The site on this gammaproteobacterial YqgE/AlgH family protein posed a problem of mixed chemistry: a binder had to cover nonpolar side chains scattered over helices, strands and loops while accommodating the acidic groups and exposed backbone between them. The starting point was a 79-residue minibinder. Every structure and binding outcome described here was computed, not measured.

Target sequence: MIEQTINNSLLLAHPLGGDDFFSGSVVWIIDHQSSGSMGFILNKPAEISLERLLPKAPAILNQKRVLMGGPVQTDRLFFLTITDLGGRQANVDLAENLQDAIKCALDATATVIPMIGYAGWSAGQLETEIQRDVWLLTQPNLLDLLEQDCEHRYSAAQAGLGFDPLLMAPSRSDYQ

Starting binder: RTEEELLEEAMDIFLEEVGEPVDEEKIKIYKQYDKDGNLVFPLRVLLKNEDGLFYYQAVAKFNKKGRLFSFNFMAIKLN

Predicted starting complex, target first:
């Protein structure tokens, strides 16, 4: 059986969800295990200048907009790497260090997104939140999504659902 | 044709795509109309079976004449 997994999937925070850290967010799940999950918010800028943090890094890297990747380890800088594999497919990974991030930034087939912090889920938590409509799964093309400015990524991801999440009725056991 | 008949058509296709027994009462349905007046049924279920935990979703769209013109199906293994 050929199946897709939640690894490398996009989560859209329900638009009527609470006013919390994840309100209005689009999250990429980079790793999902029975023990928990890790992801990065793709649509929220951080109020940090990478040029000021890494003034000696090449301009191709240190002039990139830094995103707020999540509430965990917000004092840590990550580099999300996206490699275009062709055929509307991408590989997403984390650079191991600054030098690898620089290499990826110079690679014409790759894109690097500097991130502060990450989003984490404990065992079973993400599955429960999906079941409760806290997160909506959507599968837009990641490369197309990243071509959009941060401020437009939520609506682009929402369009990929194929329906309007604001019109979701409260959950019931039968159709009304 | 009634909306209930259209939902039944969407449900039949969804169950065929899932391809295994599903308690239909556990399928979440969010009937809506889009801006063009098309009837839209998002259908979702989380199903535990011998192979794992699976998330199934479809979005069925019917035009004003009651004809299905879009059916998008997604299956994701969660565990």
């Amino acid at each position: 059986m050929i199946e897709q997994t939640i690894n490398n999937s996009l989560l859209l925070a329900h638009p009527l969800g609470g006013d919390d850290f994840f309100s209005g967010s689009v999250v990429w799940i980079i790793d999902h295990q029975s023990s928990g999950s890790m992801g990065f918010i793709l649509n929220k800028p951080a109020e940090i200048s990478l040029e000021r943090l890494l003034p000696k890094a090449p301009a191709i890297l240190n002039q990139k907009r830094v995103l707020m990747g999540g509430p965990v380890q917000t004092d840590r800088l990550f580099f999300l790497t996206i490699t275009d594999l062709g055929g509307r497919q991408a590989n997403v990974d984390l650079a191991e260090n600054l030098q690898d991030a620089i290499k990826c930034a110079l690679d014409a087939t790759a894109t690097v997104i500097p991130m502060i912090g990450y989003a984490g889920w404990s065992a079973g938590q993400l599955e429960t939140e999906i079941q409760r409509d806290v997160w909506l799964l959507t599968q837009p093309n990641l490369l197309d999504l990243l071509e959009q400015d941060c401020e437009h990524r939520y609506s682009a991801a929402q369009a990929g659902l194929g329906f309007d999440p604001l019109l979701m009725a409260p959950s019931r056991s039968d159709y009304q | 044709r009634t909306e209930e008949e259209l939902l039944e058509e969407a449900m039949d296709i969804f169950l065929e795509e899932v391809g295994e027994p599903v308690d239909e009462e556990k399928i979440k349905i969010y009937k809506q109309y889009d801006k063009d007046g098309n009837l839209v049924f998002p259908l979702r279920v989380l199903l535990k079976n011998e192979d794992g935990l699976f998330y199934y979703q479809a979005v069925a769209k019917f035009n004003k004449k009651g004809r299905l013109f879009s059916f998008n199906f997604m299956a994701i293994k969660l565990n």

The modelled binder met the target mainly through four strands. Each candidate was made from, and compared with, the best design so far, called the template.

The first candidate carried isoleucine in place of Glu25, leucine in place of Lys61, phenylalanine in place of Ile76 and methionine in place of Leu78. Loop residue Glu25 had no steady partner, while Lys61, on strand 3, hydrogen-bonded to the backbone of target Gly162. Ile76, on strand 4, lay against target Gln4, Thr5 and Ile6, and Leu78, in the tail, met target Ile6, His32 and Glu127. Predicted binding was essentially unchanged. Leu61 lost the hydrogen bond, Phe76 traded target Thr5 for Leu137, and Met78 kept leucine's contacts, suggesting that the binder's C-terminal end accepted other large nonpolar residues.

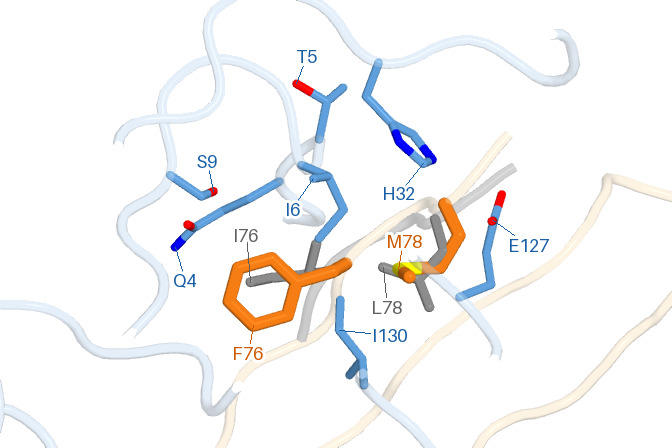
Phenylalanine in place of Ile76 and methionine in place of Leu78 near target Gln4, Ile6 and Glu127, with old side chains gray, new ones orange and target residues blue. Throughout, dashed lines are the polar contacts of just the one model drawn; the description keeps to bonds found in a majority of the models.

The second candidate put arginine in place of both the unengaged Glu25 and Lys61, the partner of target Gly162. This too was predicted to leave binding about where it was. Arg25 only grazed target Gln176, and Arg61 made the same hydrogen bond as lysine, so one cationic donor apparently served as well as another.

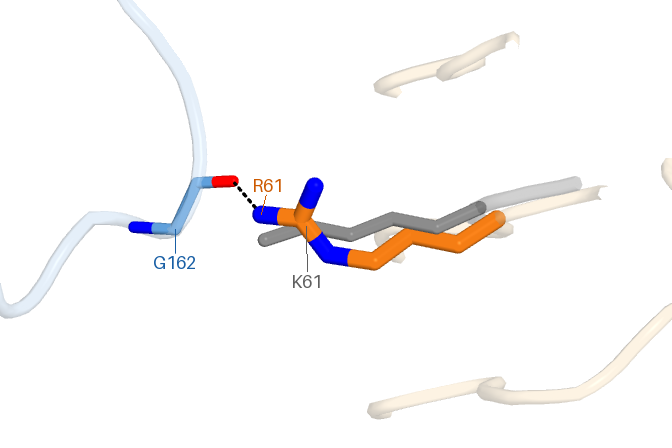
Arginine in place of Lys61, beside target Gly162.

Next came histidine in place of Lys31, a strand 1 residue that rested on target Tyr175. No real change in binding was predicted. His31 merely brushed target Leu167, which implied that the lysine's contact had contributed little.

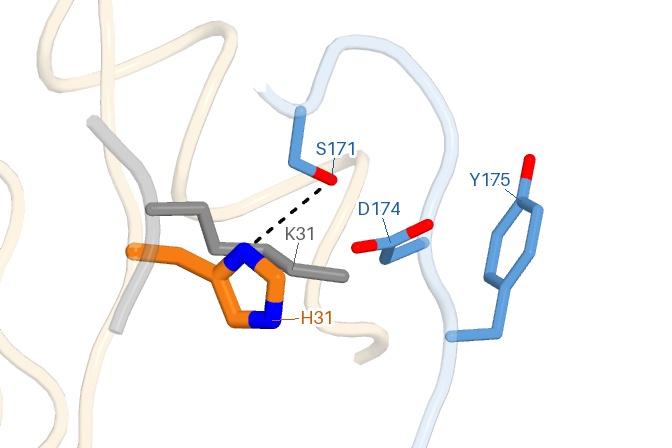
Histidine in place of Lys31, with target Ser171, Asp174 and Tyr175.

The fourth candidate combined alanine in place of Glu25, leucine in place of Tyr33, and phenylalanine in place of both Ile76 and Leu78. Tyr33 had skimmed target Leu167, while the latter pair covered the target's N-terminal segment and Glu127. Predicted binding again held level. Ala25 and Leu33 found no steady partners, Phe76 reached target Leu137 and Gln139, and Phe78 lay against His32 and Ile130 as well. Hydrogen bonds from position 78 to target His32 and from binder Asn79 to target Glu127 disappeared, perhaps offsetting the broader packing.

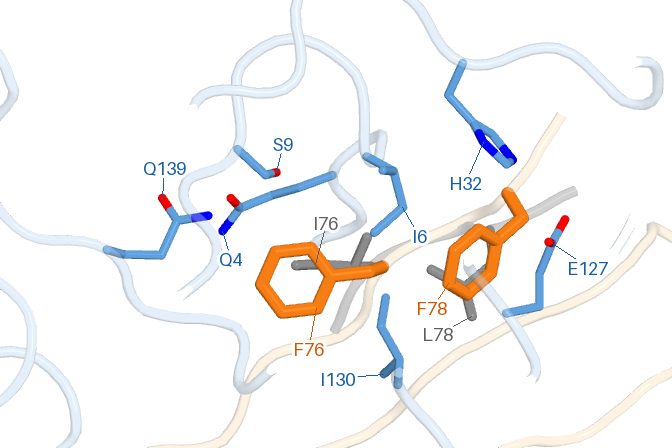
Phenylalanine in place of Ile76 and Leu78, among target Ile6, His32, Glu127, Ile130 and Gln139.

The fifth had lysine in place of Phe41, which made no lasting target contact, and glutamate in place of Met74, which sat on target Leu137 and Gln139 from strand 4. The pair was predicted to diminish binding severely, and the binder could no longer be placed reliably. A carboxylate forced against leucine was a plausible cause, although the lysine might instead have disturbed the binder's own fold.

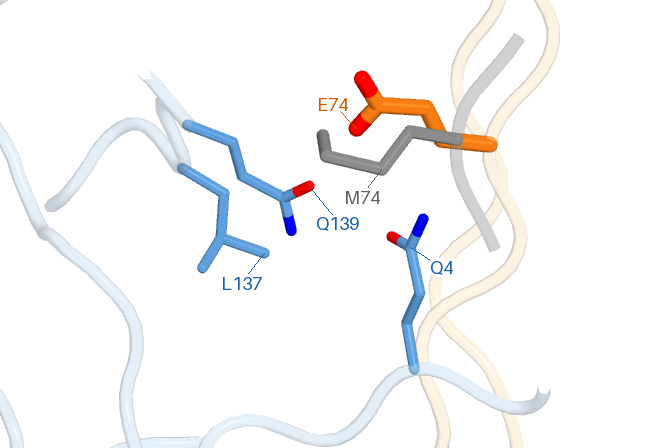
Glutamate in place of Met74, near target Gln4, Leu137 and Gln139.

The sixth candidate put phenylalanine in place of both Gln32 and Lys61. Gln32, on strand 1, had touched target Leu167 and hydrogen-bonded to the backbone of Asp164, as Lys61 did to that of Gly162. Binding was predicted to diminish. Phe32 settled against target Phe163, Leu167 and Met168, but Phe61 hardly reached Gly162. The rings may not have repaid the loss of two hydrogen bonds, though neither substitution could be blamed alone.

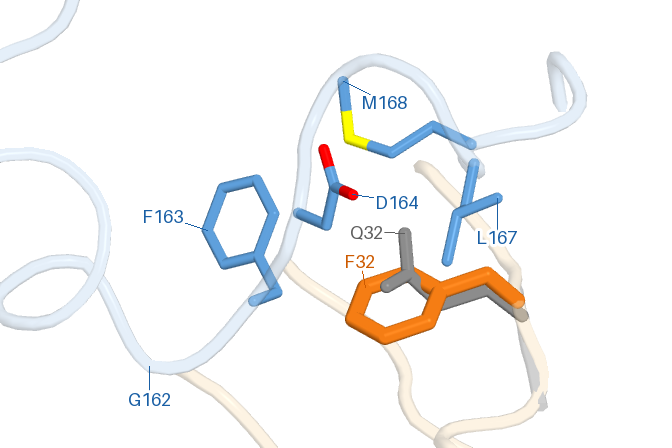
Phenylalanine in place of Gln32, with target Phe163, Asp164, Leu167 and Met168.

The seventh tested methionine in place of Arg44, which formed a salt bridge from strand 2 to target Asp133. This single substitution was predicted to boost binding, and the candidate became the template. Met44 contacted target Phe163, and binder Tyr30 gained target Ala169. Binder Lys28 and Tyr30 already engaged Asp133, so the arginine was probably dispensable, and a flexible nonpolar chain would have been cheaper to bury.

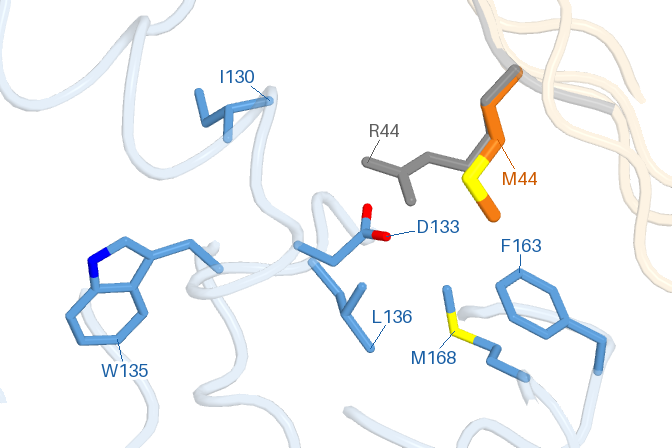
Methionine in place of Arg44, among target Ile130, Asp133, Phe163 and Met168.

To this template the eighth candidate added arginine in place of Phe54 and methionine in place of Leu78. Phe54, on strand 3, by then had no steady partner, while Leu78 met target Ile6, His32, Glu127 and Ile130. Together they were predicted to boost binding, and both were carried forward. Arg54 formed a salt bridge with target Glu3, and Met78 preserved the existing contacts. Elsewhere, the backbone of binder Ile29 gained a hydrogen bond to target Ser171, while Met44 left target Phe163. The new charge pair seemed the likeliest contributor, but it was not tested alone.

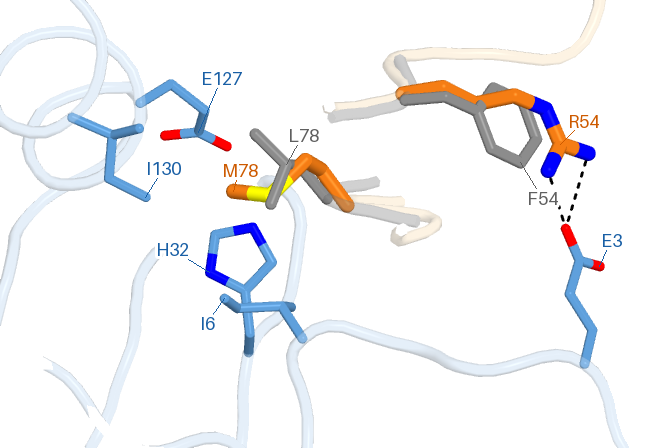
Arginine in place of Phe54 and methionine in place of Leu78, with target Glu3, Ile6, Glu127 and Ile130.

The ninth candidate brought histidine in place of Lys31, isoleucine in place of Gln32, tyrosine in place of Pro42 and isoleucine in place of Val45. In the template, Lys31 paired its backbone with target Ala169 and touched Ser171, and Gln32 hydrogen-bonded to the target backbone at Asp164 and Leu167. Pro42, on strand 2, shared target Phe163 with Gln32, and Val45 had no steady contact. A further boost in binding was predicted, so all four entered the template. His31 kept the backbone pairing and added a hydrogen bond to Ala169, while Ile45 remained unengaged. Ile32 and Tyr42 both contacted target Phe163 and Met168, with Ile32 also on Leu167 and Tyr42 on Leu136. Fuller coverage of this nonpolar patch probably outweighed the glutamine's lost bonds, though the credit belonged to the group.

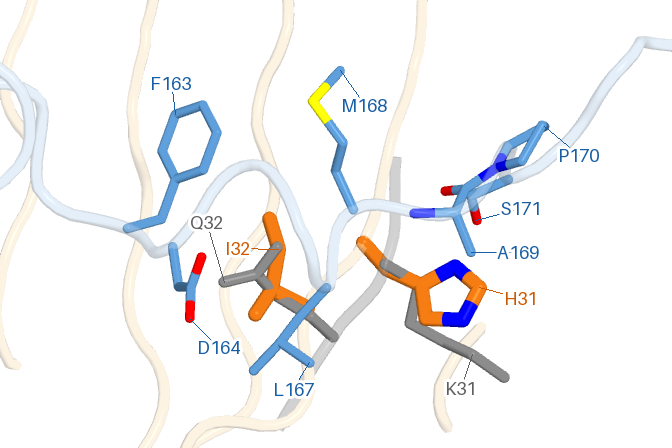
Histidine in place of Lys31 and isoleucine in place of Gln32, along target Phe163, Leu167, Met168 and Ala169.

The tenth had threonine in place of Ile29, a strand 1 residue that lay against target Ser171 and paired with its backbone. The predicted effect on binding was negligible. Thr29 lost the packing but kept the hydrogen bond, suggesting that the main chain did the useful work here.

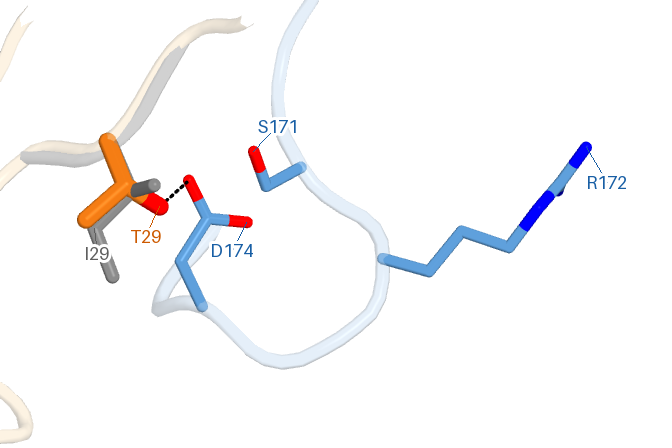
Threonine in place of Ile29, near target Ser171, Arg172 and Asp174.

In the eleventh, valine stood in place of Glu25, which had grazed target Asp174, and leucine in place of Arg54, the partner of target Glu3. Binding was predicted to diminish sharply, and no dependable arrangement of the complex emerged. Position 25 had tolerated other residues, so suspicion fell on the lost salt bridge. Yet earlier designs had docked with phenylalanine at 54, and the contacts did not explain so large a drop.

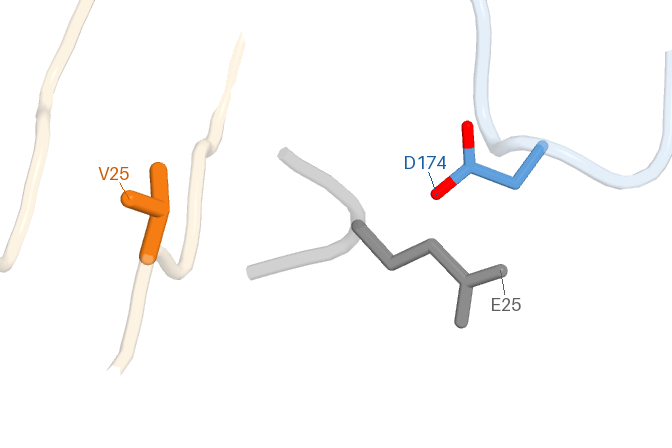
Valine in place of Glu25 near target Asp174, with the variant laid onto the template's pose.

The twelfth candidate placed aspartate in the loop in place of Glu24, which had no consistent target contact. Predicted binding stayed much the same. Asp24 was equally unengaged, and shortening the side chain while keeping its charge presumably changed little.

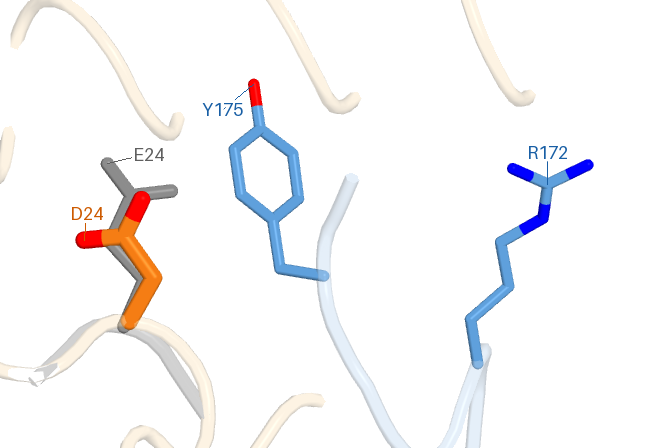
Aspartate in place of Glu24, with target Arg172 and Tyr175.

The thirteenth combined leucine in place of Ile29, phenylalanine in place of both Tyr42 and Leu46, and glycine in place of Ile76. On the target, Ile29 had touched Ser171, Tyr42 the Phe163 patch, Leu46 the helical residues Glu127, Ile130 and Gln131, and Ile76 both Thr5 and Ile6. The set was predicted to diminish binding. Leu29 kept its backbone bond, but Phe42 lost target Leu136, Phe46 lost Glu127, and Gly76 made only glancing contacts. Glycine removes packing and is a poor strand former, making it a reasonable but unproven suspect.

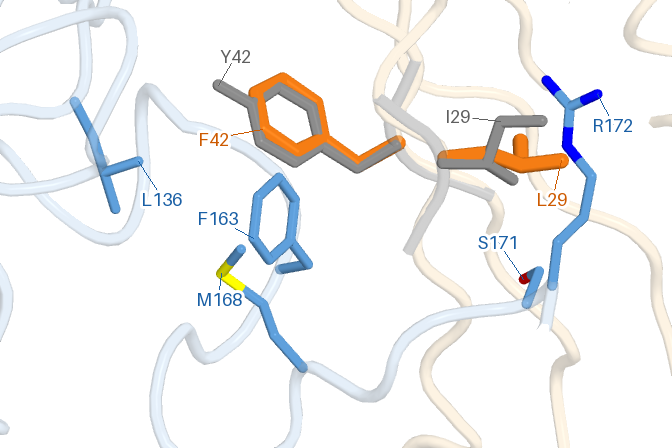
Leucine in place of Ile29 and phenylalanine in place of Tyr42, with target Leu136, Phe163, Met168 and Ser171.

Another candidate had leucine in place of the binder's own Glu3, glutamine in place of both Lys28 and Met44, and asparagine in place of Ile76. Glu3, in the first helix, had brushed target Ser171, and Met44 had lightly met target Ile130, Gln131 and Asp133. Lys28 had bonded to Asp133 and the Gln131 backbone, while Ile76 covered target Thr5 and Ile6. Here binding was predicted to diminish greatly. Leu3 made no steady contact, Gln28 lost the salt bridge, and Asn76 only skimmed its neighbours. New hydrogen bonds from Gln44 to target Gln131 and Asp133 apparently could not make up for the lost charge pair and nonpolar packing.

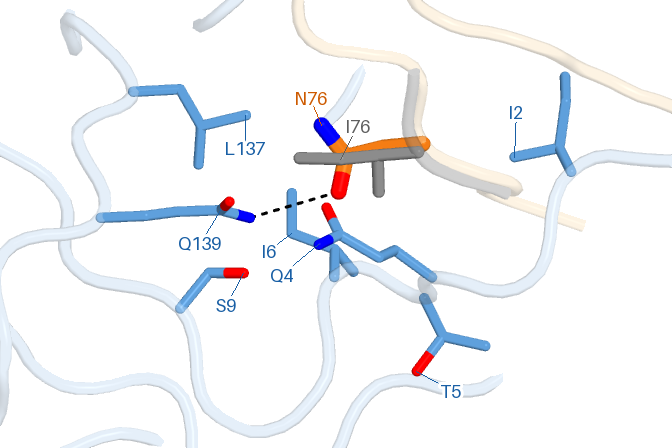
Asparagine in place of Ile76, among target Gln4, Thr5, Ile6, Leu137 and Gln139.

The fifteenth paired threonine in place of binder Glu3, which grazed target Ser171, with tryptophan in place of Met44, which sat loosely by target Ile130, Gln131 and Asp133. The prediction was for diminished binding. Thr3 had no steady partner. Trp44 pressed against Ile130 and Gln131, while binder Lys28 lost both its salt bridge and its hydrogen bond, so the bulky indole may have crowded out that polar network.

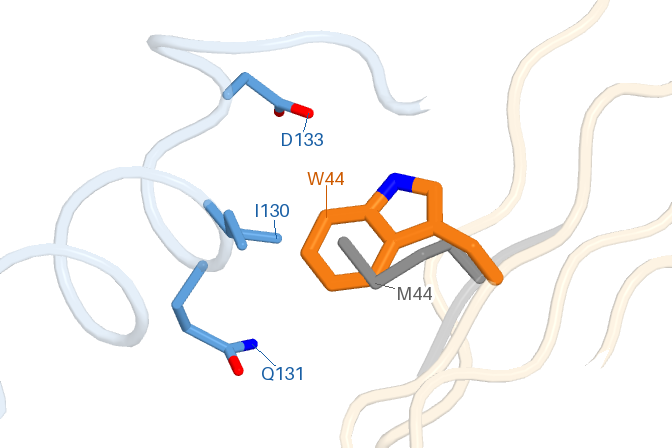
Tryptophan in place of Met44, beside target Ile130, Gln131 and Asp133.

The best design overall was the ninth candidate, carrying His31, Ile32, Tyr42, Met44, Ile45, Arg54 and Met78. Its interface was confidently modelled, and its substitutions together were predicted to boost binding greatly over the start.

Final binder: RTEEELLEEAMDIFLEEVGEPVDEEKIKIYHIYDKDGNLVFYLMILLKNEDGLRYYQAVAKFNKKGRLFSFNFMAIKMN

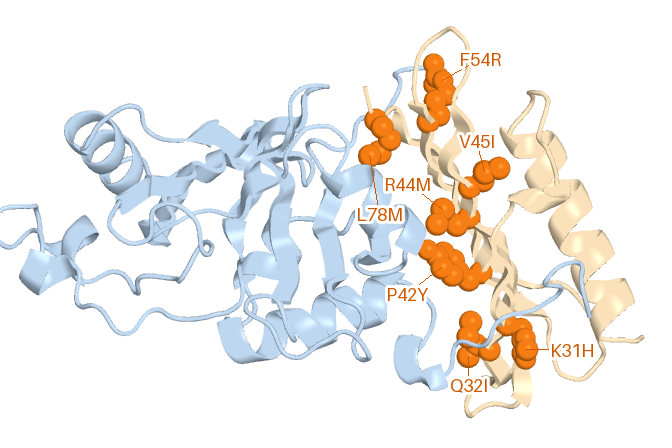
The final complex, with the target pale blue, the binder pale orange and side chains that differ from the start as orange spheres.

The predictions favored a binder that covered the target's Leu136, Phe163, Leu167 and Met168 with a branched nonpolar residue at 32 and tyrosine at 42, while the backbone at 29 and 31 paired with target Ser171 and Ala169. They favored flexible methionine at 44, with Lys28 and Tyr30 left to serve target Asp133, and arginine at 54 facing target Glu3. Substantial nonpolar side chains at 74, 76 and 78 suited the surface around target Ile6 and Leu137, although aromatic ones at 76 and 78 brought no evident gain. The choices to avoid, each inferred from candidates with several substitutions, were an acid at 74, glycine or asparagine at 76, tryptophan at 44, phenylalanine at both 32 and 61, and removal of the positive charge at 28 or 54.